Interviewer: The target is an Xcc1710-like domain-containing protein: MRFTLEGDANRYLITRYGPGWINVNEREFHQSLLVSPEKIIADWPPQSLADCTESHFAAIAVLEPEIVLLGTGTRQQFPHPRLLRPLISQGIGVETMDTAAACRTYNIVMLENRRVVAALMMIGA

The starting nanobody, numbered sequentially along its chain, is: QLQLVESGGGLVQAGGSMRLSCAASRNIDNYIMGWHRQAPGKQRELVAKIFEEYTRYADSVKGRFTISRDNTKNTVYLQMNSLKVEDTAVYYCAAYDIDTYETYWGQGTQVTVSS

Designer: Every structure and outcome here is a computed prediction, untested by experiment.

Interviewer: The first trial is Y96I. In the binder's CDR3, Tyr96 hydrogen-bonds to target Ser89 and rests against Gln90. Does the variant bind more tightly or more loosely?

Designer: More loosely than the starting design, our reference, by prediction. No reliable binding pose emerges. Isoleucine lacks the ring and hydroxyl, which probably help hold this target helix.

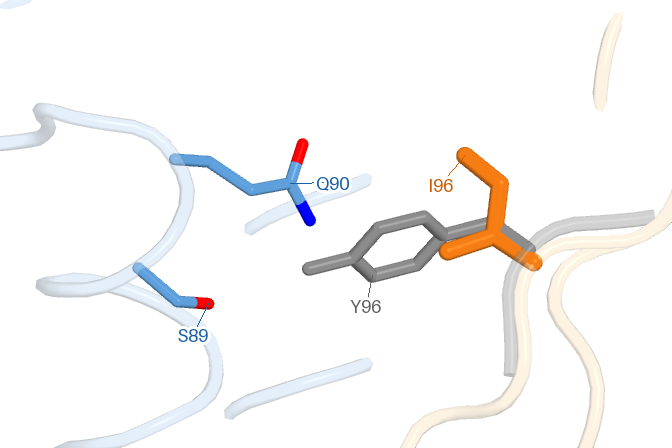
Y96I beside target Ser89 and Gln90, with the old side chain gray, the new one orange and target residues blue. Only one of the repeated predictions is pictured each time, with dashes for its possible hydrogen bonds; the description keeps to bonds found in a majority of the models.

Interviewer: In D29T+D99K, CDR1's Asp29 has no stable contact, while CDR3's Asp99 lies near target Glu54. Is binding worse or better?

Designer: Better, as modelled, and this becomes the reference. Thr29 makes no lasting contact, but Lys99 forms a salt bridge with target Glu54. Turning repulsion into attraction is the likely reason, though neither substitution is tried alone.

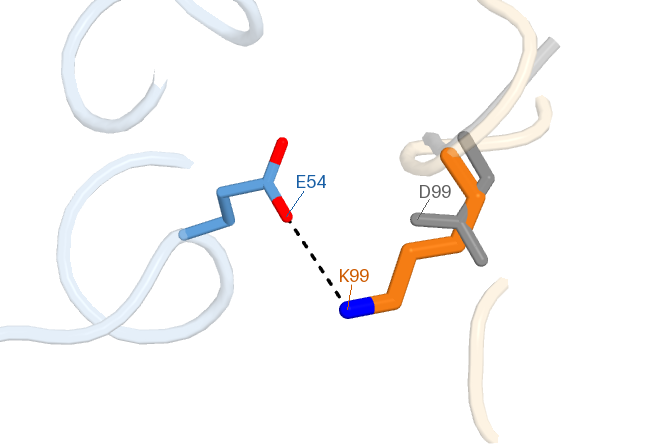
D99K beside target Glu54.

Interviewer: CDR2's Phe51 lies across target Ser55, Ala58, Ala59 and Val62, while binder Tyr96 meets target Ser89 and Gln90. What's the likely effect of F51M+Y96T?

Designer: A large predicted loss in binding, with no dependable pose. Removing two aromatic rings probably weakens two patches at once, but their shares can't be separated.

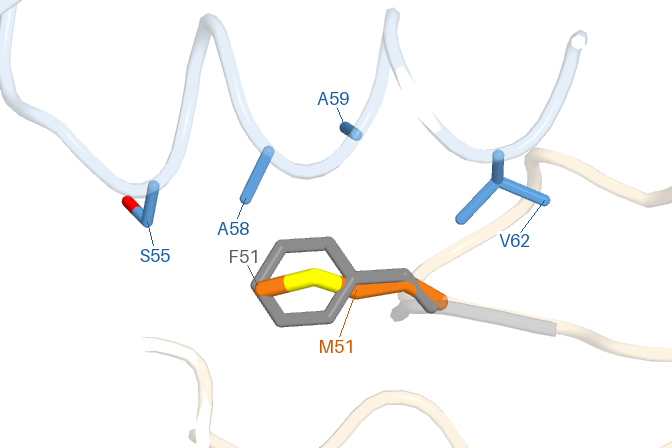
F51M with target Ser55, Ala58, Ala59 and Val62.

Interviewer: CDR2's Glu52 grazes target Ser55, and CDR3's Tyr101 leans on target Arg85 and Ser89. How does E52Q+Y101N affect the bound state?

Designer: The modelled bound state is about as stable, so the reference stays. Gln52 hydrogen-bonds to target Ser55, Asn101 keeps the tyrosine's neighbours, and binder Lys99 gains a backbone hydrogen bond with target Arg85. These bonds may merely replace ones to water.

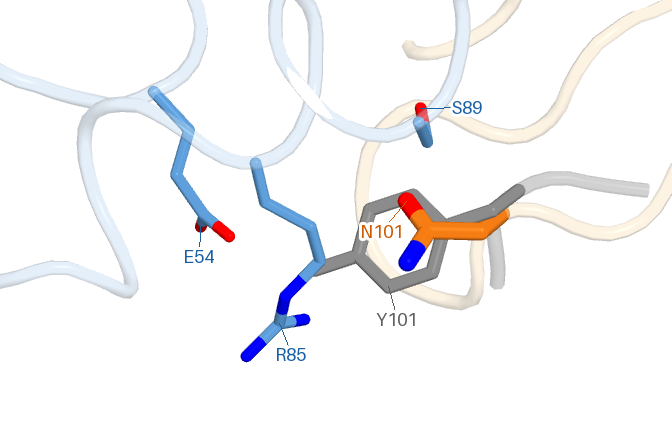
Y101N with target Glu54, Arg85 and Ser89.

Interviewer: CDR1's Ile32 touches target Val62, and binder Tyr96 engages target Ser89 and Gln90. Does I32E+Y96L improve affinity?

Designer: No, predicted affinity drops sharply, and the binder's placement becomes uncertain. Putting a charge against valine and losing the tyrosine could both contribute.

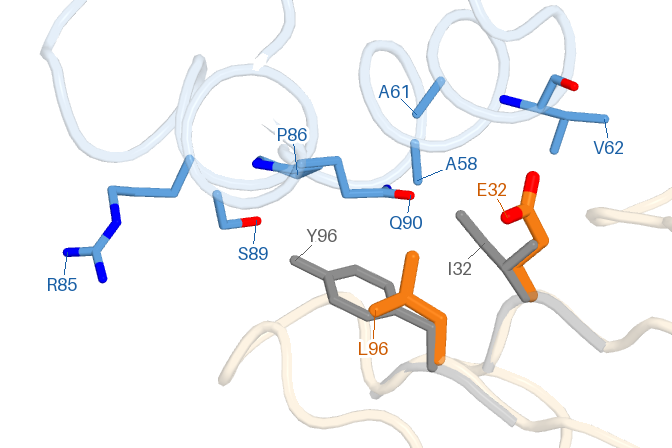
I32E+Y96L laid onto the earlier design's pose, near target Val62, Ser89 and Gln90.

Interviewer: In CDR2, Phe51 covers target Ser55, Ala58, Ala59 and Val62, and Thr55 makes a backbone hydrogen bond with target Lys39. Does F51Y+T55V reduce affinity?

Designer: Yes, it reduces predicted affinity. Tyr51 keeps the packing and, like binder Glu52, hydrogen-bonds to target Ser55. But Val55 only brushes the target, and binder Arg56 loses its bond to the backbone of target Leu63. Those losses may outweigh the gains.

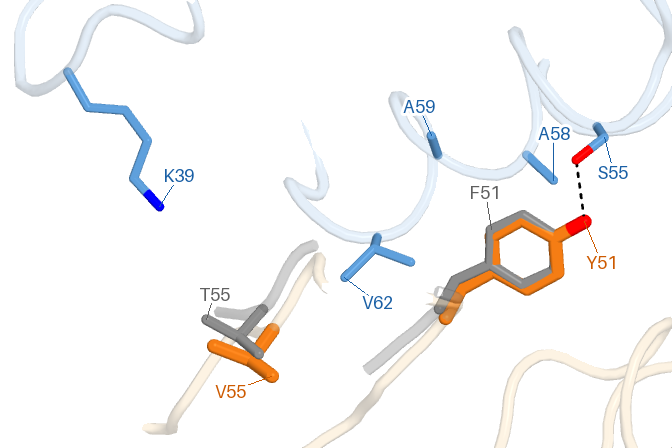
F51Y+T55V with target Lys39, Ser55, Ala58, Ala59 and Val62.

Interviewer: CDR2's Arg56 contacts target Val62, bonds to the Leu63 backbone and pairs with Glu64, though target Arg115 is close. Does R56I bind more tightly or more loosely?

Designer: More loosely than the reference, as computed. Ile56 still touches target Val62 and Leu63, but both polar links go, and binder Tyr54 loses target Val62. Relieving the repulsion apparently doesn't compensate.

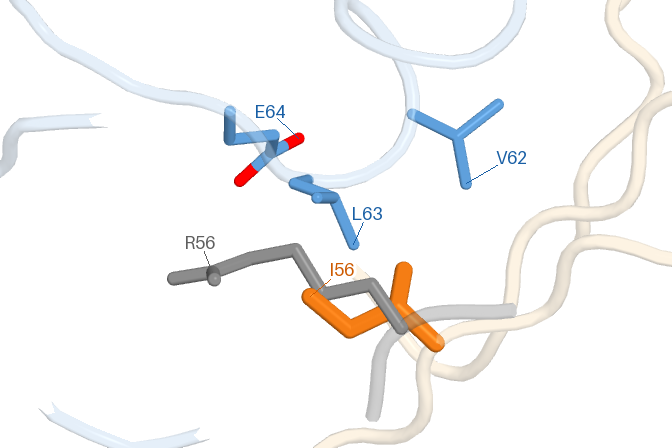
R56I with target Val62, Leu63 and Glu64.

Interviewer: Y96E puts an acid where the binder's tyrosine meets target Ser89 and Gln90. Is binding worse or better?

Designer: Worse, in the prediction. Glu96 hardly reaches target Gln90, although binder Tyr101 picks up target Pro86. Glutamate probably can't fill the space the ring occupies.

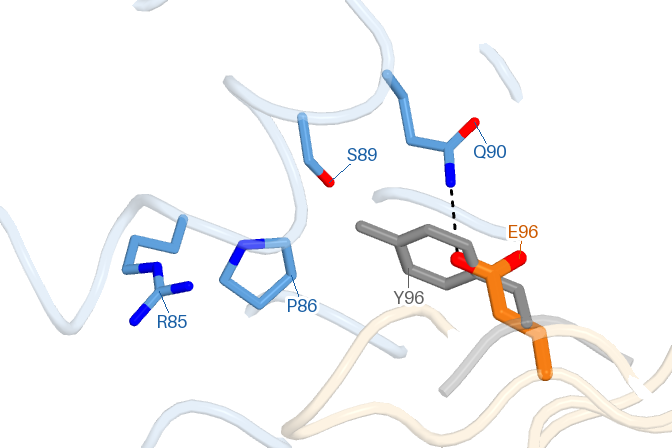
Y96E with target Arg85, Pro86, Ser89 and Gln90.

Interviewer: CDR2's Glu53 sits near the like charge of target Asp43, and binder Lys99 pairs with target Glu54. What's the likely effect of E53P+K99D?

Designer: A large loss in binding is expected, and no trustworthy pose appears. Aspartate presumably restores the repulsion with target Glu54, while proline may distort CDR2, masking any benefit of removing that loop's acid.

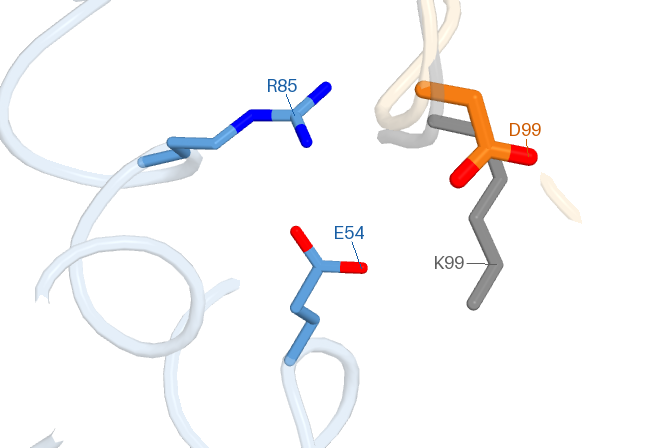
K99D with target Glu54 and Arg85.

Interviewer: In CDR3, Ile98 rests on target Ser55 and Ala58, and Tyr101 on target Arg85 and Ser89. How would you characterise the impact of I98P+Y101N?

Designer: The modelled bound state is greatly destabilised, with no clear pose. Asn101 is tolerated alongside E52Q, so suspicion falls on proline, which restricts the backbone, though this trial doesn't isolate it.

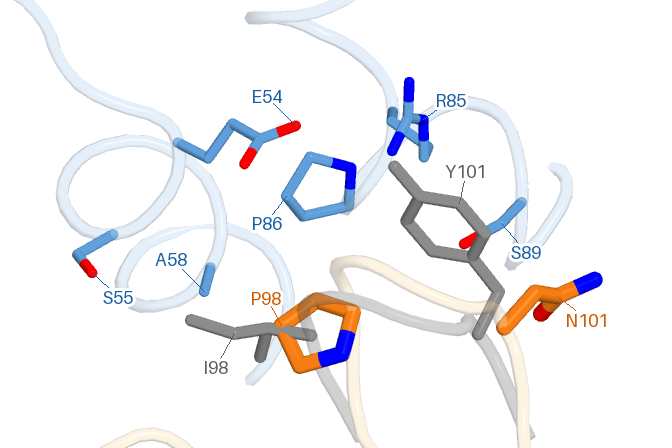
I98P+Y101N near target Ser55, Ala58, Arg85 and Ser89.

Interviewer: F51V+Y96S replaces the binder's rings lying over target Ala58 and Val62 and beside target Ser89 and Gln90. Does affinity improve?

Designer: No, computed affinity falls steeply, and the binder can't be placed reliably. As with F51M+Y96T, the smaller side chains probably leave too much helix surface uncovered.

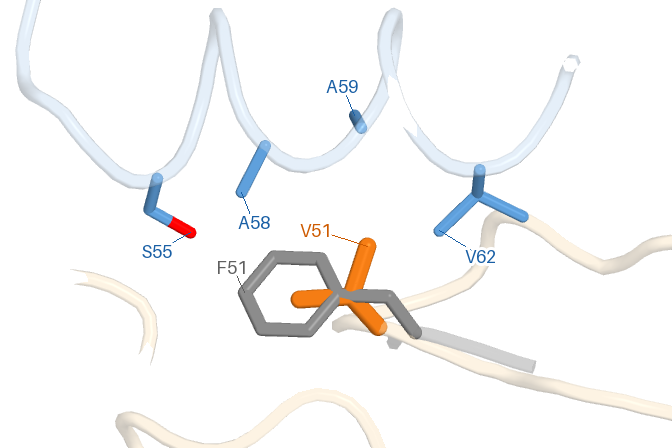
F51V with target Ser55, Ala58, Ala59 and Val62.

Interviewer: CDR3's Thr103 has no consistent contact with the target. Does T103N reduce affinity?

Designer: No, predicted affinity stays about level, and the reference is kept. Asn103 makes no regular contact either, which likely explains the indifference.

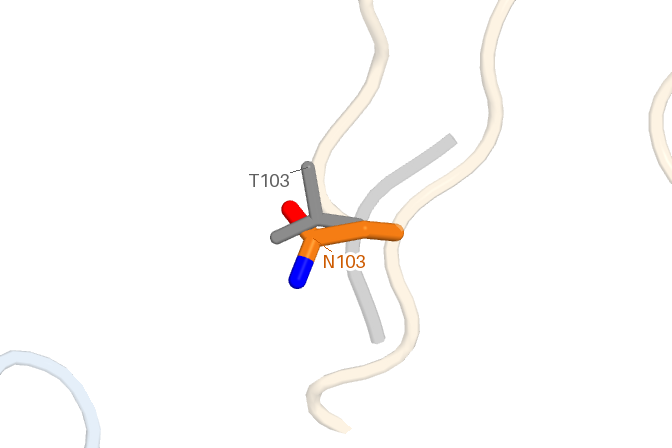
T103N, with no target residue near enough to draw.

Interviewer: Binder Arg56 engages target Val62, Leu63 and Glu64, and binder Tyr101 lies against target Arg85 and Ser89. Does R56K+Y101S bind more tightly or more loosely?

Designer: More tightly, by prediction, so both substitutions enter the reference. Lys56 touches the same three residues without arginine's hydrogen bond, salt bridge or closeness to target Arg115. Ser101 hydrogen-bonds to target Ser89, and binder Lys99 gains a backbone bond with target Arg85, while binder Phe51 loses target Val62. A small serine may let CDR3 settle closer, but either substitution could be responsible.

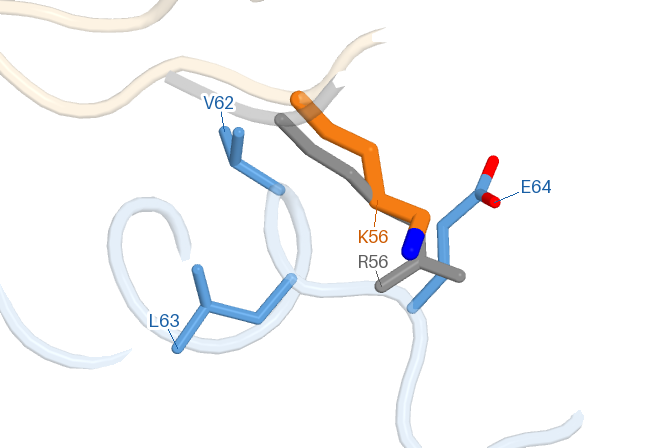
R56K with target Val62, Leu63 and Glu64.

Interviewer: Binder Ser101 now hydrogen-bonds to target Ser89. Is binding worse or better with S101E?

Designer: Worse, as modelled. Glu101 forms a salt bridge with target Arg85 and touches Ser89, yet binder Ile32 and Ile98 lose target Ala58 and Ser55, respectively. The longer side chain may gain its partner at the expense of packing elsewhere.

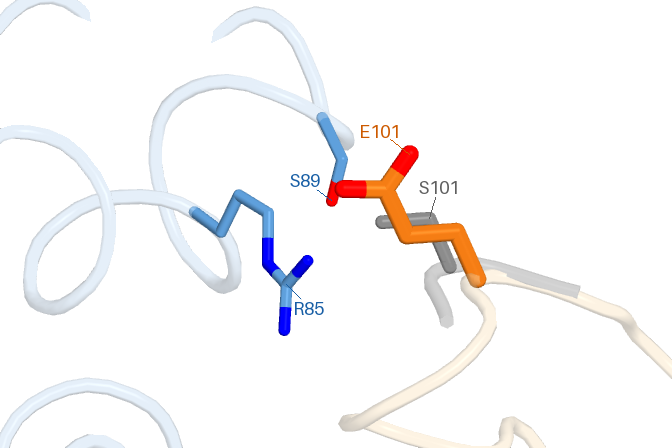
S101E with target Arg85 and Ser89.

Interviewer: Binder Tyr96 and Ser101 both hydrogen-bond to target Ser89, and the tyrosine also touches target Gln90. What's the likely effect of Y96E+S101G?

Designer: A large predicted loss, without a credible pose. Both of those bonding side chains are replaced, and glycine may also make the loop too flexible.

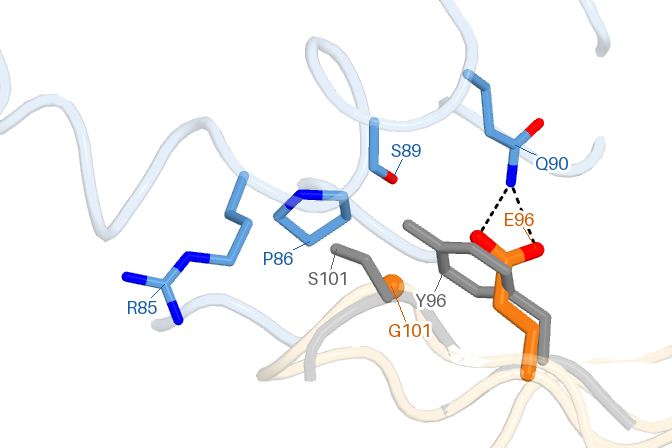
Y96E+S101G with target Arg85, Pro86, Ser89 and Gln90.

Interviewer: Binder Ile98 contacts target Ser55 and Ala58, and binder Ser101 bonds to target Ser89. Does I98L+S101E improve affinity?

Designer: No, predicted affinity drops a long way. Leu98 keeps target Ala58 and makes a backbone bond with target Arg85, which Glu101 again pairs with. Binder Phe51 regains target Val62, and binder Thr55 its bond to target Lys39. However, binder Ile32 loses target Ala58, and binder Lys99 its salt bridge. The drop exceeds that of S101E alone, suggesting that isoleucine's shape matters here.

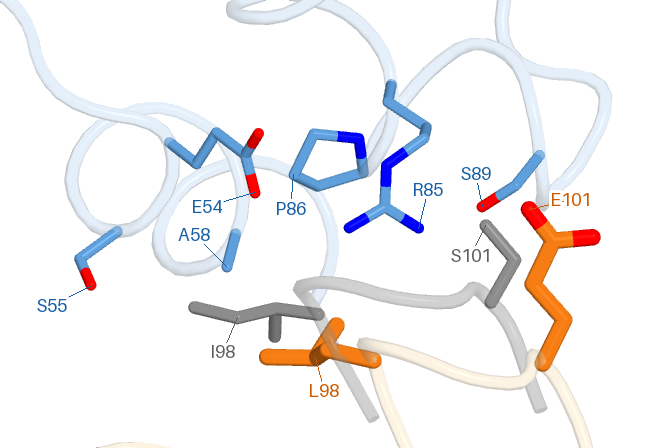
I98L+S101E near target Glu54, Ser55, Ala58, Arg85 and Ser89.

Interviewer: Y96E comes up on the current reference, where the tyrosine still meets target Ser89 and Gln90. Does it reduce affinity?

Designer: Yes, it lowers computed affinity. Glu96 hydrogen-bonds to both residues this time, but binder Phe51 loses target Ala59, and binder Lys99 its bridge to target Glu54. Hydrogen bonds alone seem unable to replace the ring.

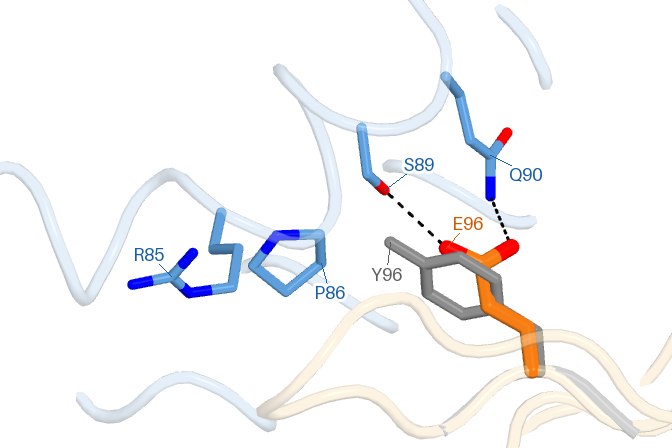
Y96E with target Arg85, Pro86, Ser89 and Gln90.

Interviewer: CDR2's Tyr54 nestles against target Ile41, Ala59 and Val62. Does Y54H bind more tightly or more loosely?

Designer: Far more loosely, in the prediction. His54 keeps all three neighbours and binder Phe51 regains target Val62, so the contacts don't explain it. Perhaps a smaller, more polar ring suits this hydrophobic patch poorly.

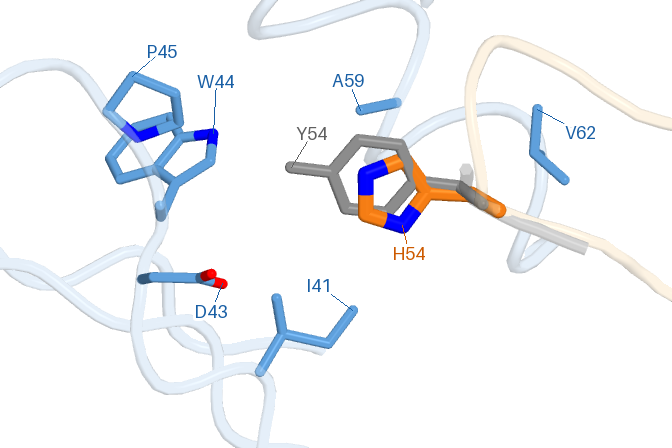
Y54H near target Ile41, Ala59 and Val62.

Interviewer: Binder Lys56 lies along target Val62, Leu63 and Glu64. Is binding worse or better with K56Y?

Designer: Better, as computed, making this the reference. Tyr56 rests on target Val62 and Glu64. The binder's framework Leu46 now reaches target Glu64, its Lys49 bonds to the backbone of target Ala61, and its Phe51 recovers target Val62. The broad ring plausibly helps this whole face sit snugly.

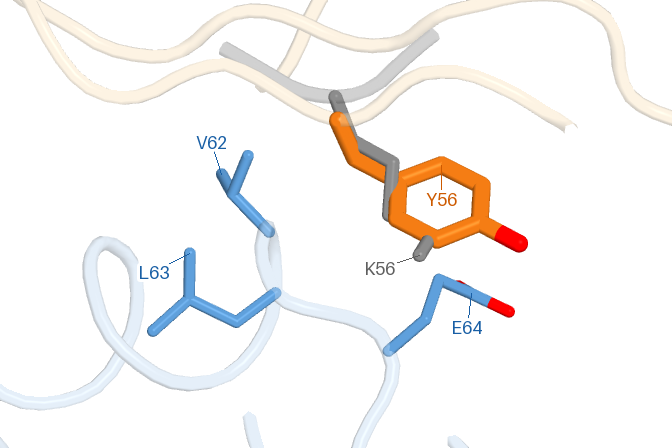
K56Y with target Val62, Leu63 and Glu64.

Interviewer: Which design is best overall?

Designer: The one carrying D29T+R56Y+D99K+Y101S relative to the start. It is predicted to bind far better, with a confidently modelled interface: QLQLVESGGGLVQAGGSMRLSCAASRNITNYIMGWHRQAPGKQRELVAKIFEEYTYYADSVKGRFTISRDNTKNTVYLQMNSLKVEDTAVYYCAAYDIKTSETYWGQGTQVTVSS

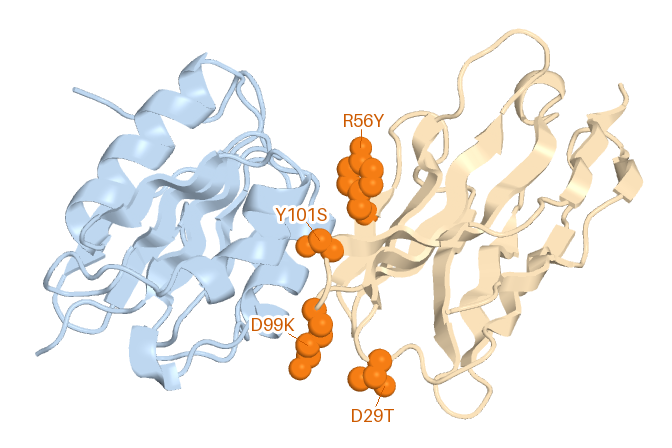
The whole final complex, with the target pale blue, the binder pale orange and side chains that differ from the start as orange spheres.

Interviewer: What does this target want from a binder?

Designer: The predictions favor hydrophobic cover for target Ala58, Ala59, Val62 and nearby Ile41, supplied by binder Ile32, Phe51, Tyr54 and Ile98. At binder position 56, tyrosine does better than lysine, and isoleucine worse than arginine. Binder Lys49, never varied, provides a salt bridge to target Glu64.

Along the target helix bearing Arg85, Ser89 and Gln90, they favor binder Tyr96, since every variant lacking it fares worse, and serine over glutamate at 101. Lysine appears preferable to aspartate at binder position 99, near target Glu54, although the final model shows only its backbone bond with target Arg85.

They argue against shrinking the binder's rings at 51, 54 and 96, placing acids at 32, 96, 99 or 101, and putting proline at 53 or 98, though several of these warnings rest on paired substitutions. A new hydrogen bond or salt bridge is not expected to help when the surrounding packing suffers.